Client: The target is an MpsC domain-containing protein from Chloroflexota, annotated as part of a Na+-translocating membrane potential-generating system. Its sequence: MTKKTRSEMEDEFSKAMIRFEKDYFGRGSVEARTYILHDMILVRLRGILTPAEQTLAESREGMLMVKDTRRQLFETARPHLVEMVRQITGARMISLHSDMSTSSGERIVVLIVDTNLSNPG
The binder is a nanobody. Its starting sequence: QVQLQESGGGLVQPGGSLRLSCAASGSGPGFLIIGWYRQVPGKERELVATINSFGLTAFADSARGRFTISRGNAKNTVYLQMNNLKPEDTAVYYCWSLPAGRLGYETWGQGTQVTVSS

In silico complex, binder last:
Amino acid sequence: MTKKTRSEMEDEFSKAMIRFEKDYFGRGSVEARTYILHDMILVRLRGILTPAEQTLAESREGMLMVKDTRRQLFETARPHLVEMVRQITGARMISLHSDMSTSSGERIVVLIVDTNLSNPG
Amino acid sequence: QVQLQESGGGLVQPGGSLRLSCAASGSGPGFLIIGWYRQVPGKERELVATINSFGLTAFADSARGRFTISRGNAKNTVYLQMNNLKPEDTAVYYCWSLPAGRLGYETWGQGTQVTVSS
Repeated sequence: MTKKTRSEMEDEFSKAMIRFEKDYFGRGSVEARTYILHDMILVRLRGILTPAEQTLAESREGMLMVKDTRRQLFETARPHLVEMVRQITGARMISLHSDMSTSSGERIVVLIVDTNLSNPG
Repeated sequence: QVQLQESGGGLVQPGGSLRLSCAASGSGPGFLIIGWYRQVPGKERELVATINSFGLTAFADSARGRFTISRGNAKNTVYLQMNNLKPEDTAVYYCWSLPAGRLGYETWGQGTQVTVSS
């Protein structure tokens, strides 16, 4: 058996998401934590806003701009997330859900897959 | 990679007006947000005004009502019209953008000096 443990998949996913944020958004200090819960891969990303974006987000109008912009950029990356899930877990991605908090500079990503990844053998 | 070039800065008397321009090049798919920040030496950059791809604008309180932001033809250029300028508007003004697509890095221009003095 060469199957990865849940912990190994979580660690690999966190590292992959950090590199992903750097490649797509230029963020070199993003922190990522991944939790696999049955058929869900939950990734918490921190440090995703630049100082300029943080300042812009202080108003309601600016907050909506930052959230919408980050959502649009994240959607263009959907095919890479599909492949990341397959390569790390062997499962197929069914759906993607994400949102961000401009006050905390965090994004939550939930990837639903076609297999229970935390299932004991 | 997106490149941003500012122009239109200069010396103006209090109460006067200036129009800043920012030309974006190499941005292929365009930008999602583009706008202006400014910096006084020794202080952090602060927001002035931004505009997104749908025309929604955001302004700092110090600029609201005096400045307007607009996009030019083909959406490669953004303008900041600054009216009723005050000495406290003296700063280096930087164009800033979040380009669309895989080139979603934030980008800064090199800056243009605006000086408001008698």
Where does it sit, and how should I read your answers?

Consultant: Structures and outcomes alike are computed: you get a predicted shift in binding, not a measured one. Numbering simply runs along each chain. The binder covers target helices around Tyr24, Ala52 to Leu56 and Glu61 to Leu73. Binder Ile33, Thr50 and Ala58 line a greasy patch at target Leu56 and Met65; Trp96 packs on target Ala52, Glu53 and Leu56. Arg102 and Tyr105 lie against target Tyr24 and Phe25, and Glu106 hydrogen-bonds to target Thr50. A mutant becomes the baseline only if it is predicted to be better.

Client: Take A58V in CDR2 with Y105F in CDR3. What happens?

Consultant: This mutant is expected to make little difference, so the baseline stays. Ala58 packs on target Glu61 and Met65; Val58 adds Leu56 and Gly62. Phe105 keeps Tyr105's packing on target Phe25 and Gly26 and adds Asp23 and Tyr24. Both replacements preserve nonpolar or aromatic packing, which probably explains the tie.

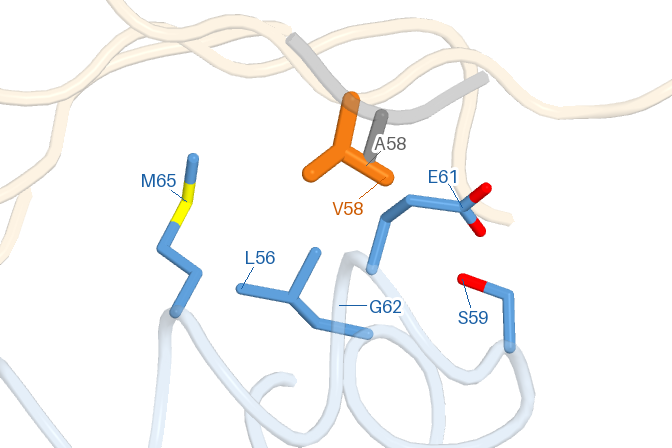
A58V, with the old side chain gray, the new one orange and target residues Leu56, Ser59, Glu61, Gly62 and Met65 blue. Throughout, dashed lines are the polar contacts of just the one model drawn; only those that persist from model to model count as bonds in the text.

Client: And L56Y in CDR2 with Y105S in CDR3?

Consultant: The pair is expected to hurt, and the baseline is kept. Tyr56 grazes target Met65 just as Leu56 did. At 105, packing on target Phe25 and Gly26 gives way to a hydrogen bond to the backbone of Gly26. Losing the aromatic ring is the likelier cause, though the two replacements aren't separated.

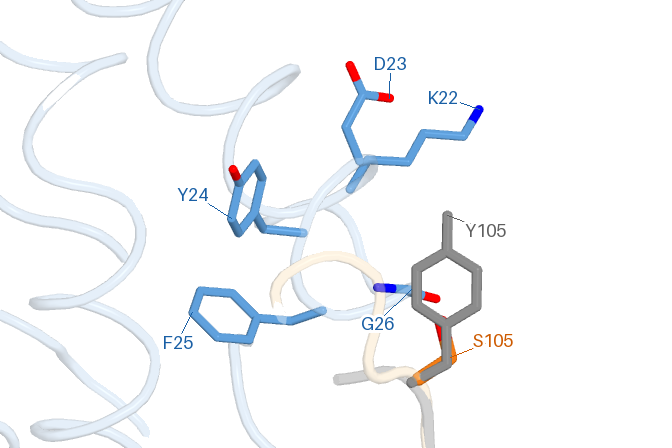
Y105S beside target residues Lys22, Asp23, Tyr24, Phe25 and Gly26.

Client: Next, I51A and F54K in CDR2, plus L103P in CDR3.

Consultant: Together they are expected to help, and this mutant becomes the baseline. Phe54 only brushes target Asp68 and Gln72, whereas Lys54 forms a salt bridge with Asp68, despite having target Arg71, a like charge, nearby. Ala51 touches Met65 as lightly as Ile51 did, and Pro103 gains faint contact with target Asp23 and Tyr24. The new charge pairing is a plausible reason, but the credit can't be divided.

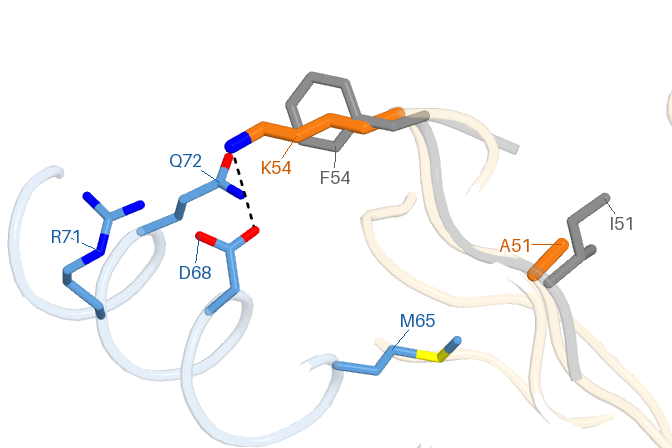
F54K and I51A with target residues Met65, Asp68, Arg71 and Gln72.

Client: On that baseline, L56G in CDR2 and G104S in CDR3?

Consultant: No real change is expected; the baseline stands. Gly56 gives up most of Leu56's packing on target Met65. Ser104 keeps the backbone-to-backbone hydrogen bond with target Tyr24 and adds packing on Leu73. Binder Arg102 also gains a hydrogen bond to Tyr24, while Leu32 and Leu98 each lose a contact. These small gains and losses may cancel.

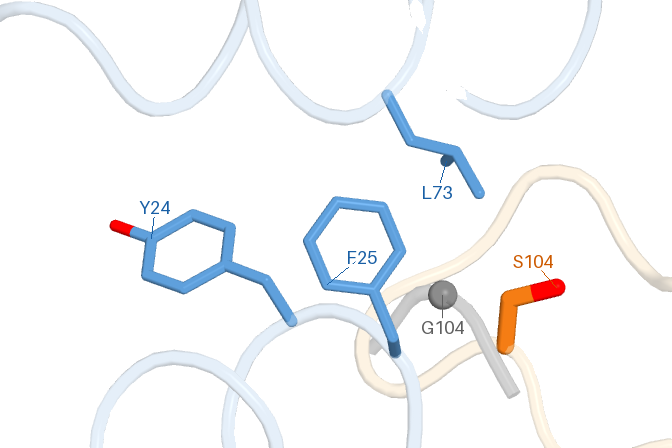
G104S near target residues Tyr24, Phe25 and Leu73.

Client: What about I33F in CDR1 with T50I and T57M in CDR2?

Consultant: This mutant is expected to hurt badly, so it is dropped. The replaced residues keep their contacts: Phe33 still packs on target Leu56, Met65 and Thr69, adding Val66; Ile50 stays on Leu56; Met57 grazes Glu61 and Met65 as Thr57 did. The losses lie elsewhere, including Trp96's packing on Leu56. Extra bulk may disturb the neighbours, but the contacts don't settle which replacement is to blame.

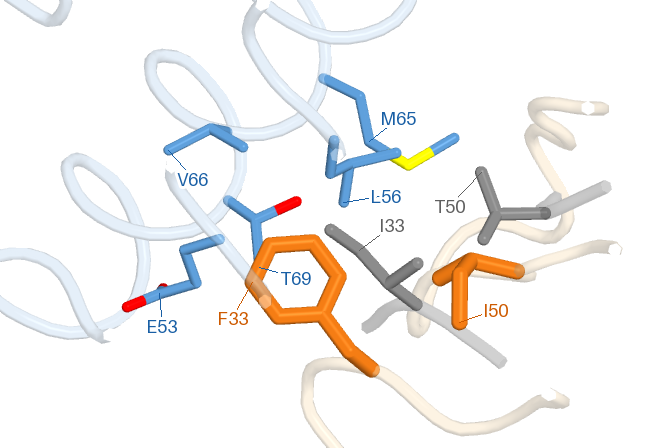
I33F and T50I facing target residues Glu53, Leu56, Met65, Val66 and Thr69.

Client: Try I33R in CDR1, A58F in CDR2 and L98M in CDR3.

Consultant: A large loss is expected, and the baseline remains. The model finds no trustworthy placement for this mutant, so its new contacts can't be read. In the baseline, Ile33 packs on target Leu56, Met65 and Thr69, Ala58 on Glu61 and Met65, and Leu98 on Glu53 and Thr69. A charged Arg33 probably suits that greasy patch poorly, though the three replacements came together.

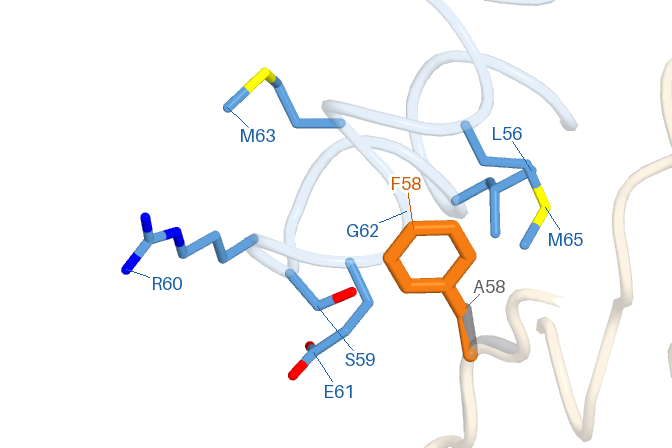
A58F laid onto the earlier design's pose, with target residues Leu56, Ser59, Arg60, Glu61, Gly62, Met63 and Met65.

Client: Then A51F in CDR2 with G104M in CDR3?

Consultant: It is expected to come out about even, leaving the baseline in place. Phe51 touches target Met65 no more than Ala51 did. Met104 keeps the backbone bond to target Tyr24 and packs on Phe25, Thr69, Arg70 and Leu73. Meanwhile Tyr105 loses its packing on Phe25, so the new side chain may partly replace contacts already there.

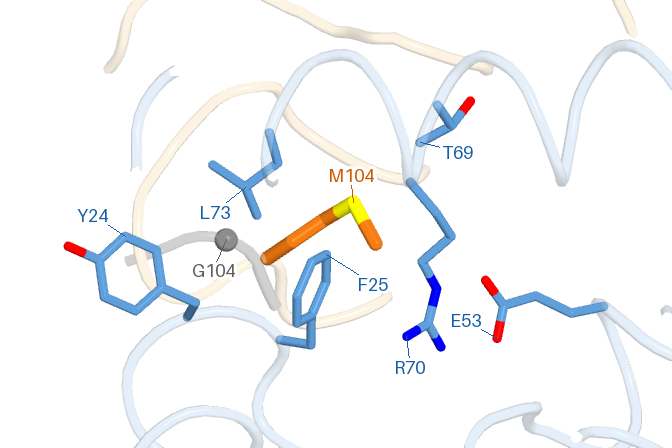
G104M among target residues Tyr24, Phe25, Glu53, Thr69, Arg70 and Leu73.

Client: How does A58W in CDR2 fare with A100Y and R102W in CDR3?

Consultant: It is expected to hurt a great deal; the baseline holds. Trp58 packs on target Thr55, Leu56, Glu61 and Gly62 and hydrogen-bonds to Ser59. Trp102 keeps Tyr24 and adds Phe20 and His80, while Tyr100 finds no steady partner. Yet framework Tyr37 loses its hydrogen bond to the backbone of target Ala52, and Thr50 leaves Leu56. Such bulky side chains may push the binder off its better fit.

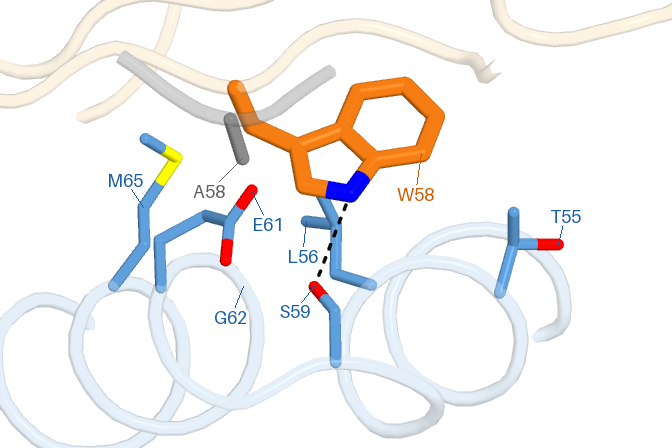
A58W with target residues Thr55, Leu56, Ser59, Glu61, Gly62 and Met65.

Client: Three in CDR3 now: P99L, G101S and Y105F.

Consultant: Little shift is expected, and the baseline is unchanged. Leu99 grazes target Leu73 as Pro99 did, and Ser101 trades that light touch for one on Tyr24. Phe105 stays on Phe25 and reaches Glu53, Arg70 and Leu73, while Gly104 loses its backbone bond to Tyr24. Retaining the aromatic ring at 105 probably helps keep things level.

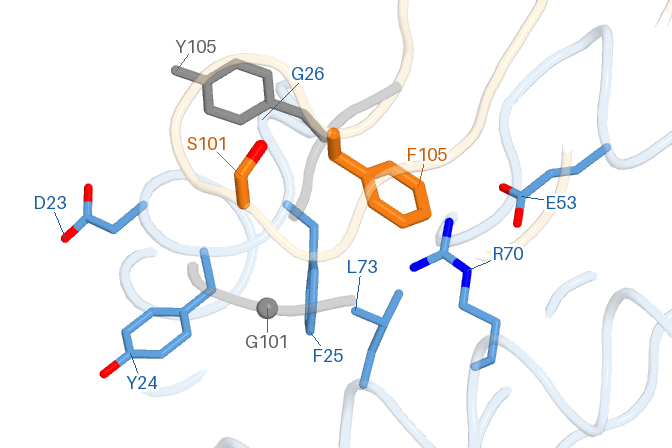
Y105F and G101S with target residues Asp23, Tyr24, Phe25, Gly26, Glu53, Arg70 and Leu73.

Client: And T50R with L56I, both in CDR2?

Consultant: The expected damage is large, so the baseline stays. No reliable pose emerges. Before the change, binder Thr50 packs on target Leu56 and binder Leu56 on target Met65. A long, charged Arg50 is probably a poor match for greasy Leu56, but L56I isn't tested apart from it.

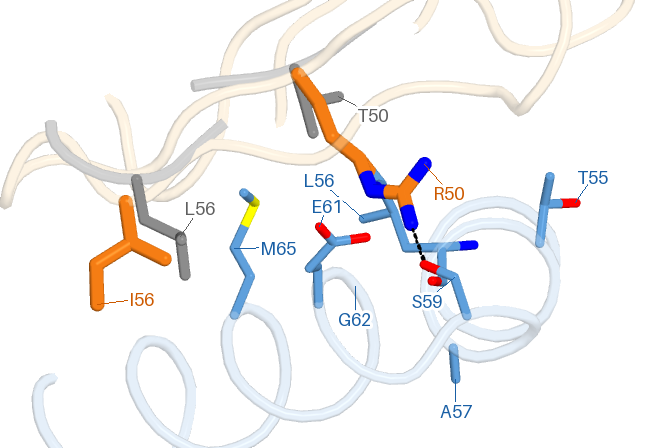
T50R and L56I near target residues Thr55, Leu56, Ala57, Ser59, Glu61, Gly62 and Met65.

Client: Consider L32I in CDR1, K54V in CDR2 and G104N in CDR3.

Consultant: This mutant is expected to hurt and isn't carried forward. Val54 has no steady contact, so the salt bridge to target Asp68 disappears. Ile32 keeps target Thr69 and Leu73 but loses Gln72. Asn104 retains the backbone bond to Tyr24 and packs on Leu73. The missing charge pair is a reasonable suspect, not an isolated cause.

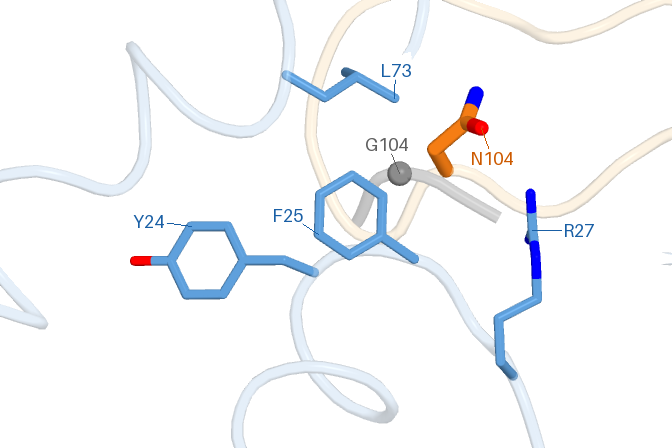
G104N beside target residues Tyr24, Phe25, Arg27 and Leu73.

Client: L56K in CDR2, with L98V and R102K in CDR3?

Consultant: Expect roughly equal binding, with the baseline retained. Lys56 only grazes target Met65, and Val98 keeps Thr69 but loses Glu53. Lys102 still packs on target Tyr24 and adds a hydrogen bond to it. Keeping a positive, flexible side chain at 102 may help balance the smaller losses.

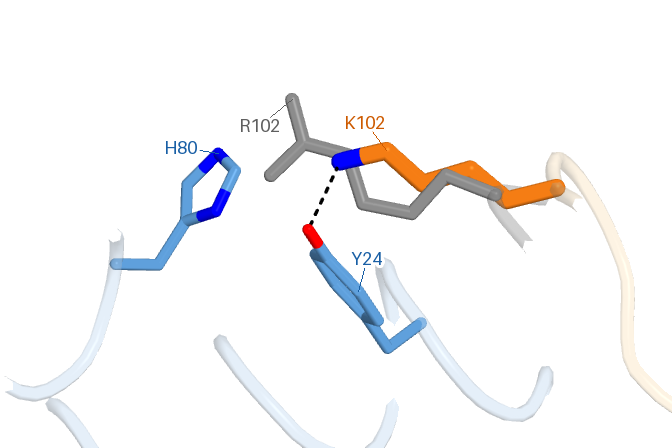
R102K with target residues Tyr24 and His80.

Client: I33A in CDR1 with N52G and L56R in CDR2?

Consultant: Nothing much is expected to change, so the baseline carries on. Ala33 keeps only Met65 of Ile33's three target contacts, and Gly52 barely reaches it. Arg56 forms a salt bridge with target Glu61 and packs on Leu64 and Met65. Lys54 loses its salt bridge to Asp68, though binder Ser53 now hydrogen-bonds there. The new charge pair may compensate for what is lost.

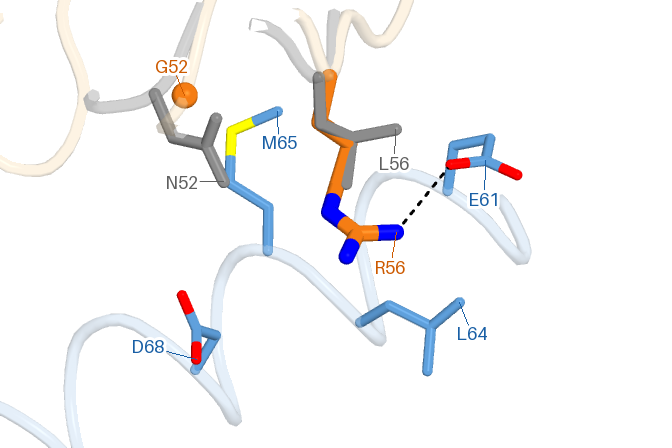
L56R and N52G with target residues Glu61, Leu64, Met65 and Asp68.

Client: What of K54N in CDR2, with R102I and E106H in CDR3?

Consultant: It is expected to hurt, and the baseline stays put. Asn54 barely meets target Asp68, ending the salt bridge. His106 still packs on target Thr50 but lacks Glu106's hydrogen bond. Ile102 keeps Tyr24 and adds Thr76 and Ala77. The extra greasy contact probably doesn't repay the lost polar ones.

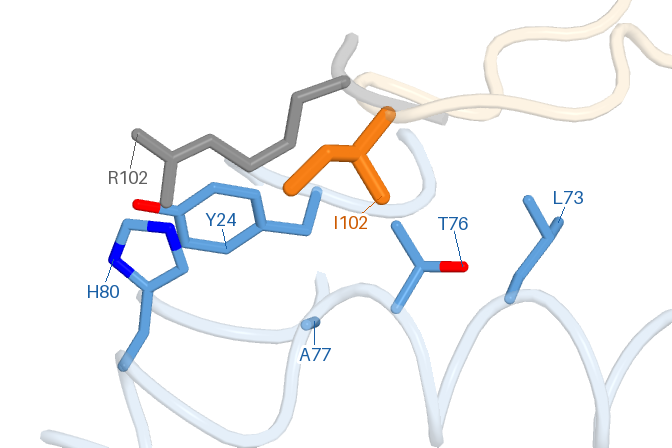
R102I with target residues Tyr24, Leu73, Thr76, Ala77 and His80.

Client: Now W96Y, L98N and A100I, all in CDR3.

Consultant: A severe loss is expected; the baseline is kept. Again the model offers no dependable placement. Trp96 had packed on target Ala52, Glu53 and Leu56, Leu98 on Glu53 and Thr69, and Ala100 had only touched Leu73. A smaller ring at 96 and a polar Asn98 probably weaken the greasy packing, but their shares are unknown.

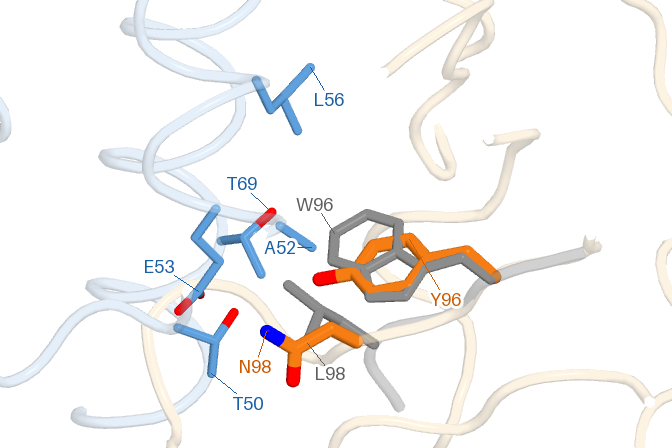
W96Y and L98N laid onto the earlier design's pose, with target residues Thr50, Ala52, Glu53, Leu56 and Thr69.

Client: Does T50P work with A51F and L56G, all in CDR2?

Consultant: The combination is expected to hurt, so the baseline survives. Pro50 packs on target Leu56 and even adds Met65; Phe51 has no steady contact, and Gly56 barely touches Met65. Gly104's backbone bond to Tyr24 and Tyr105's packing on Phe25 also go. A51F and L56G each appeared in a mutant that held level, so suspicion leans towards T50P, though its own contacts don't show why.

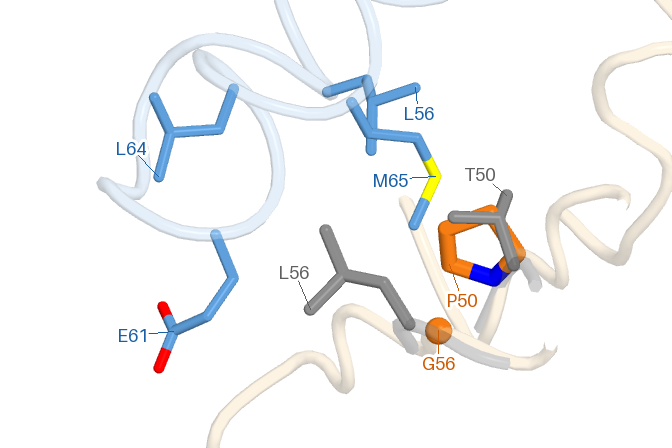
T50P and L56G with target residues Leu56, Glu61, Leu64 and Met65.

Client: N52D in CDR2 with P99S in CDR3?

Consultant: This pair is expected to help, and it becomes the baseline. Asp52 packs on target Met65 as Asn52 did, and Ser99 grazes Leu73 like Pro99. The clearest gain is at unchanged Tyr105, which now hydrogen-bonds to target Glu53 and Arg70. Trp96 loses Glu53, and Gly104 its bond to Tyr24. Tyr105's polar contacts may explain the gain, but how the two replacements bring them about is unclear.

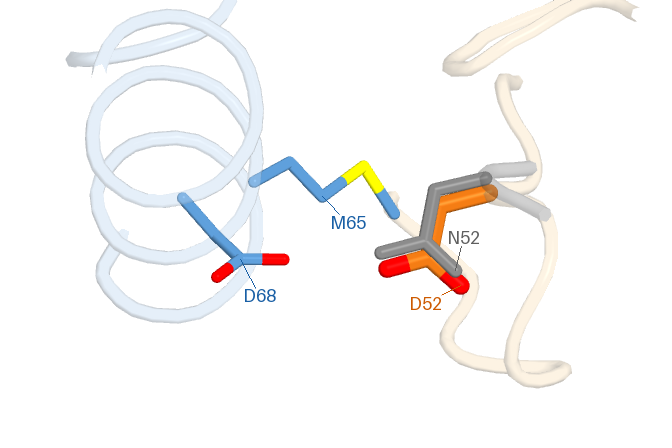
N52D with target residues Met65 and Asp68.

Client: On this newer baseline, A100L, R102V and E106S in CDR3?

Consultant: The mutant is expected to hurt severely, and the baseline stays. Leu100 gains packing on target Leu73 and Thr76. But Val102 barely touches Tyr24, Ser106 loses all steady contact with target Thr50, and Tyr105 lets go of Glu53. Giving up two charged side chains probably costs more than Leu100 brings, though none is tested alone.

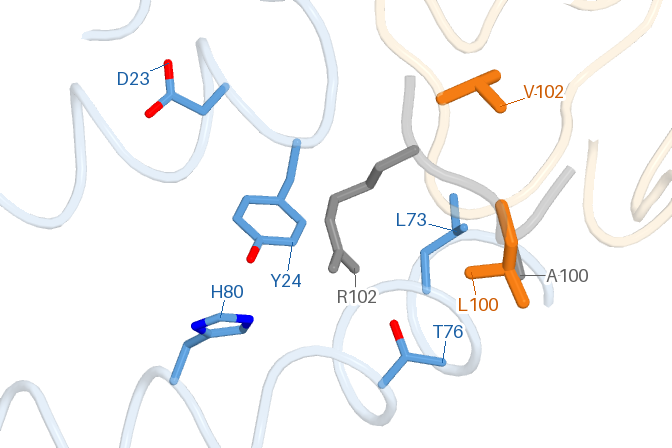
R102V and A100L with target residues Asp23, Tyr24, Leu73, Thr76 and His80.

Client: So which design finishes on top?

Consultant: The one carrying I51A, F54K, L103P, N52D and P99S. It is predicted to bind far better than the start, with moderate confidence in its modelled interface. Its sequence: QVQLQESGGGLVQPGGSLRLSCAASGSGPGFLIIGWYRQVPGKERELVATADSKGLTAFADSARGRFTISRGNAKNTVYLQMNNLKPEDTAVYYCWSLSAGRPGYETWGQGTQVTVSS

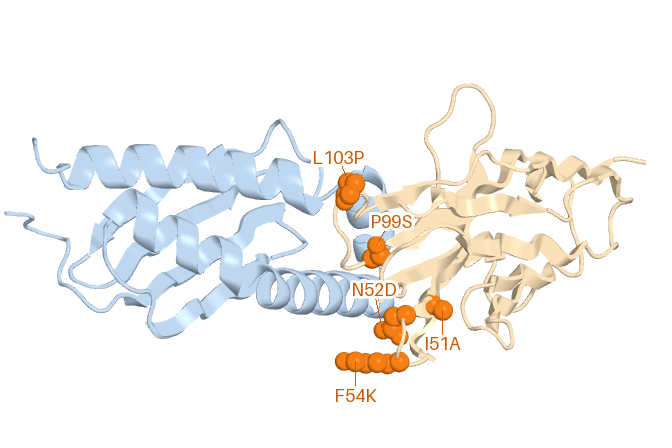
The whole final complex, target pale blue and binder pale orange, with the side chains that differ from the start as orange spheres.

Client: What does this target want from a binder?

Consultant: The predictions favor compact, uncharged side chains against target Leu56 and Met65. Ile33 serves well and Ala33 is tolerated, while mutants with Phe33 or Arg33 fare far worse. Keep Thr50: every mutant changing it loses. At 58, Ala or Val fits; mutants with Phe or Trp do badly.

Keep Trp96 over target Ala52 and Leu56, and a nonpolar residue at 98, where Leu works and Val is tolerated. Place Lys54 by target Asp68; both mutants that remove its charge lose, although one that keeps Lys54 but loses the salt bridge holds level. At 102, favor Arg or Lys against target Tyr24. Keep Glu106 for target Thr50, and an aromatic at 105: Phe is tolerated, while Tyr can also hydrogen-bond to Glu53 and Arg70.

Positions 56 and 104 are forgiving. Avoid charge at 33 or 50, large rings at 58, and trading the polar contacts of 54, 102 and 106 for grease. Most of these replacements were made in groups, so treat each lesson as a strong hint, not proof.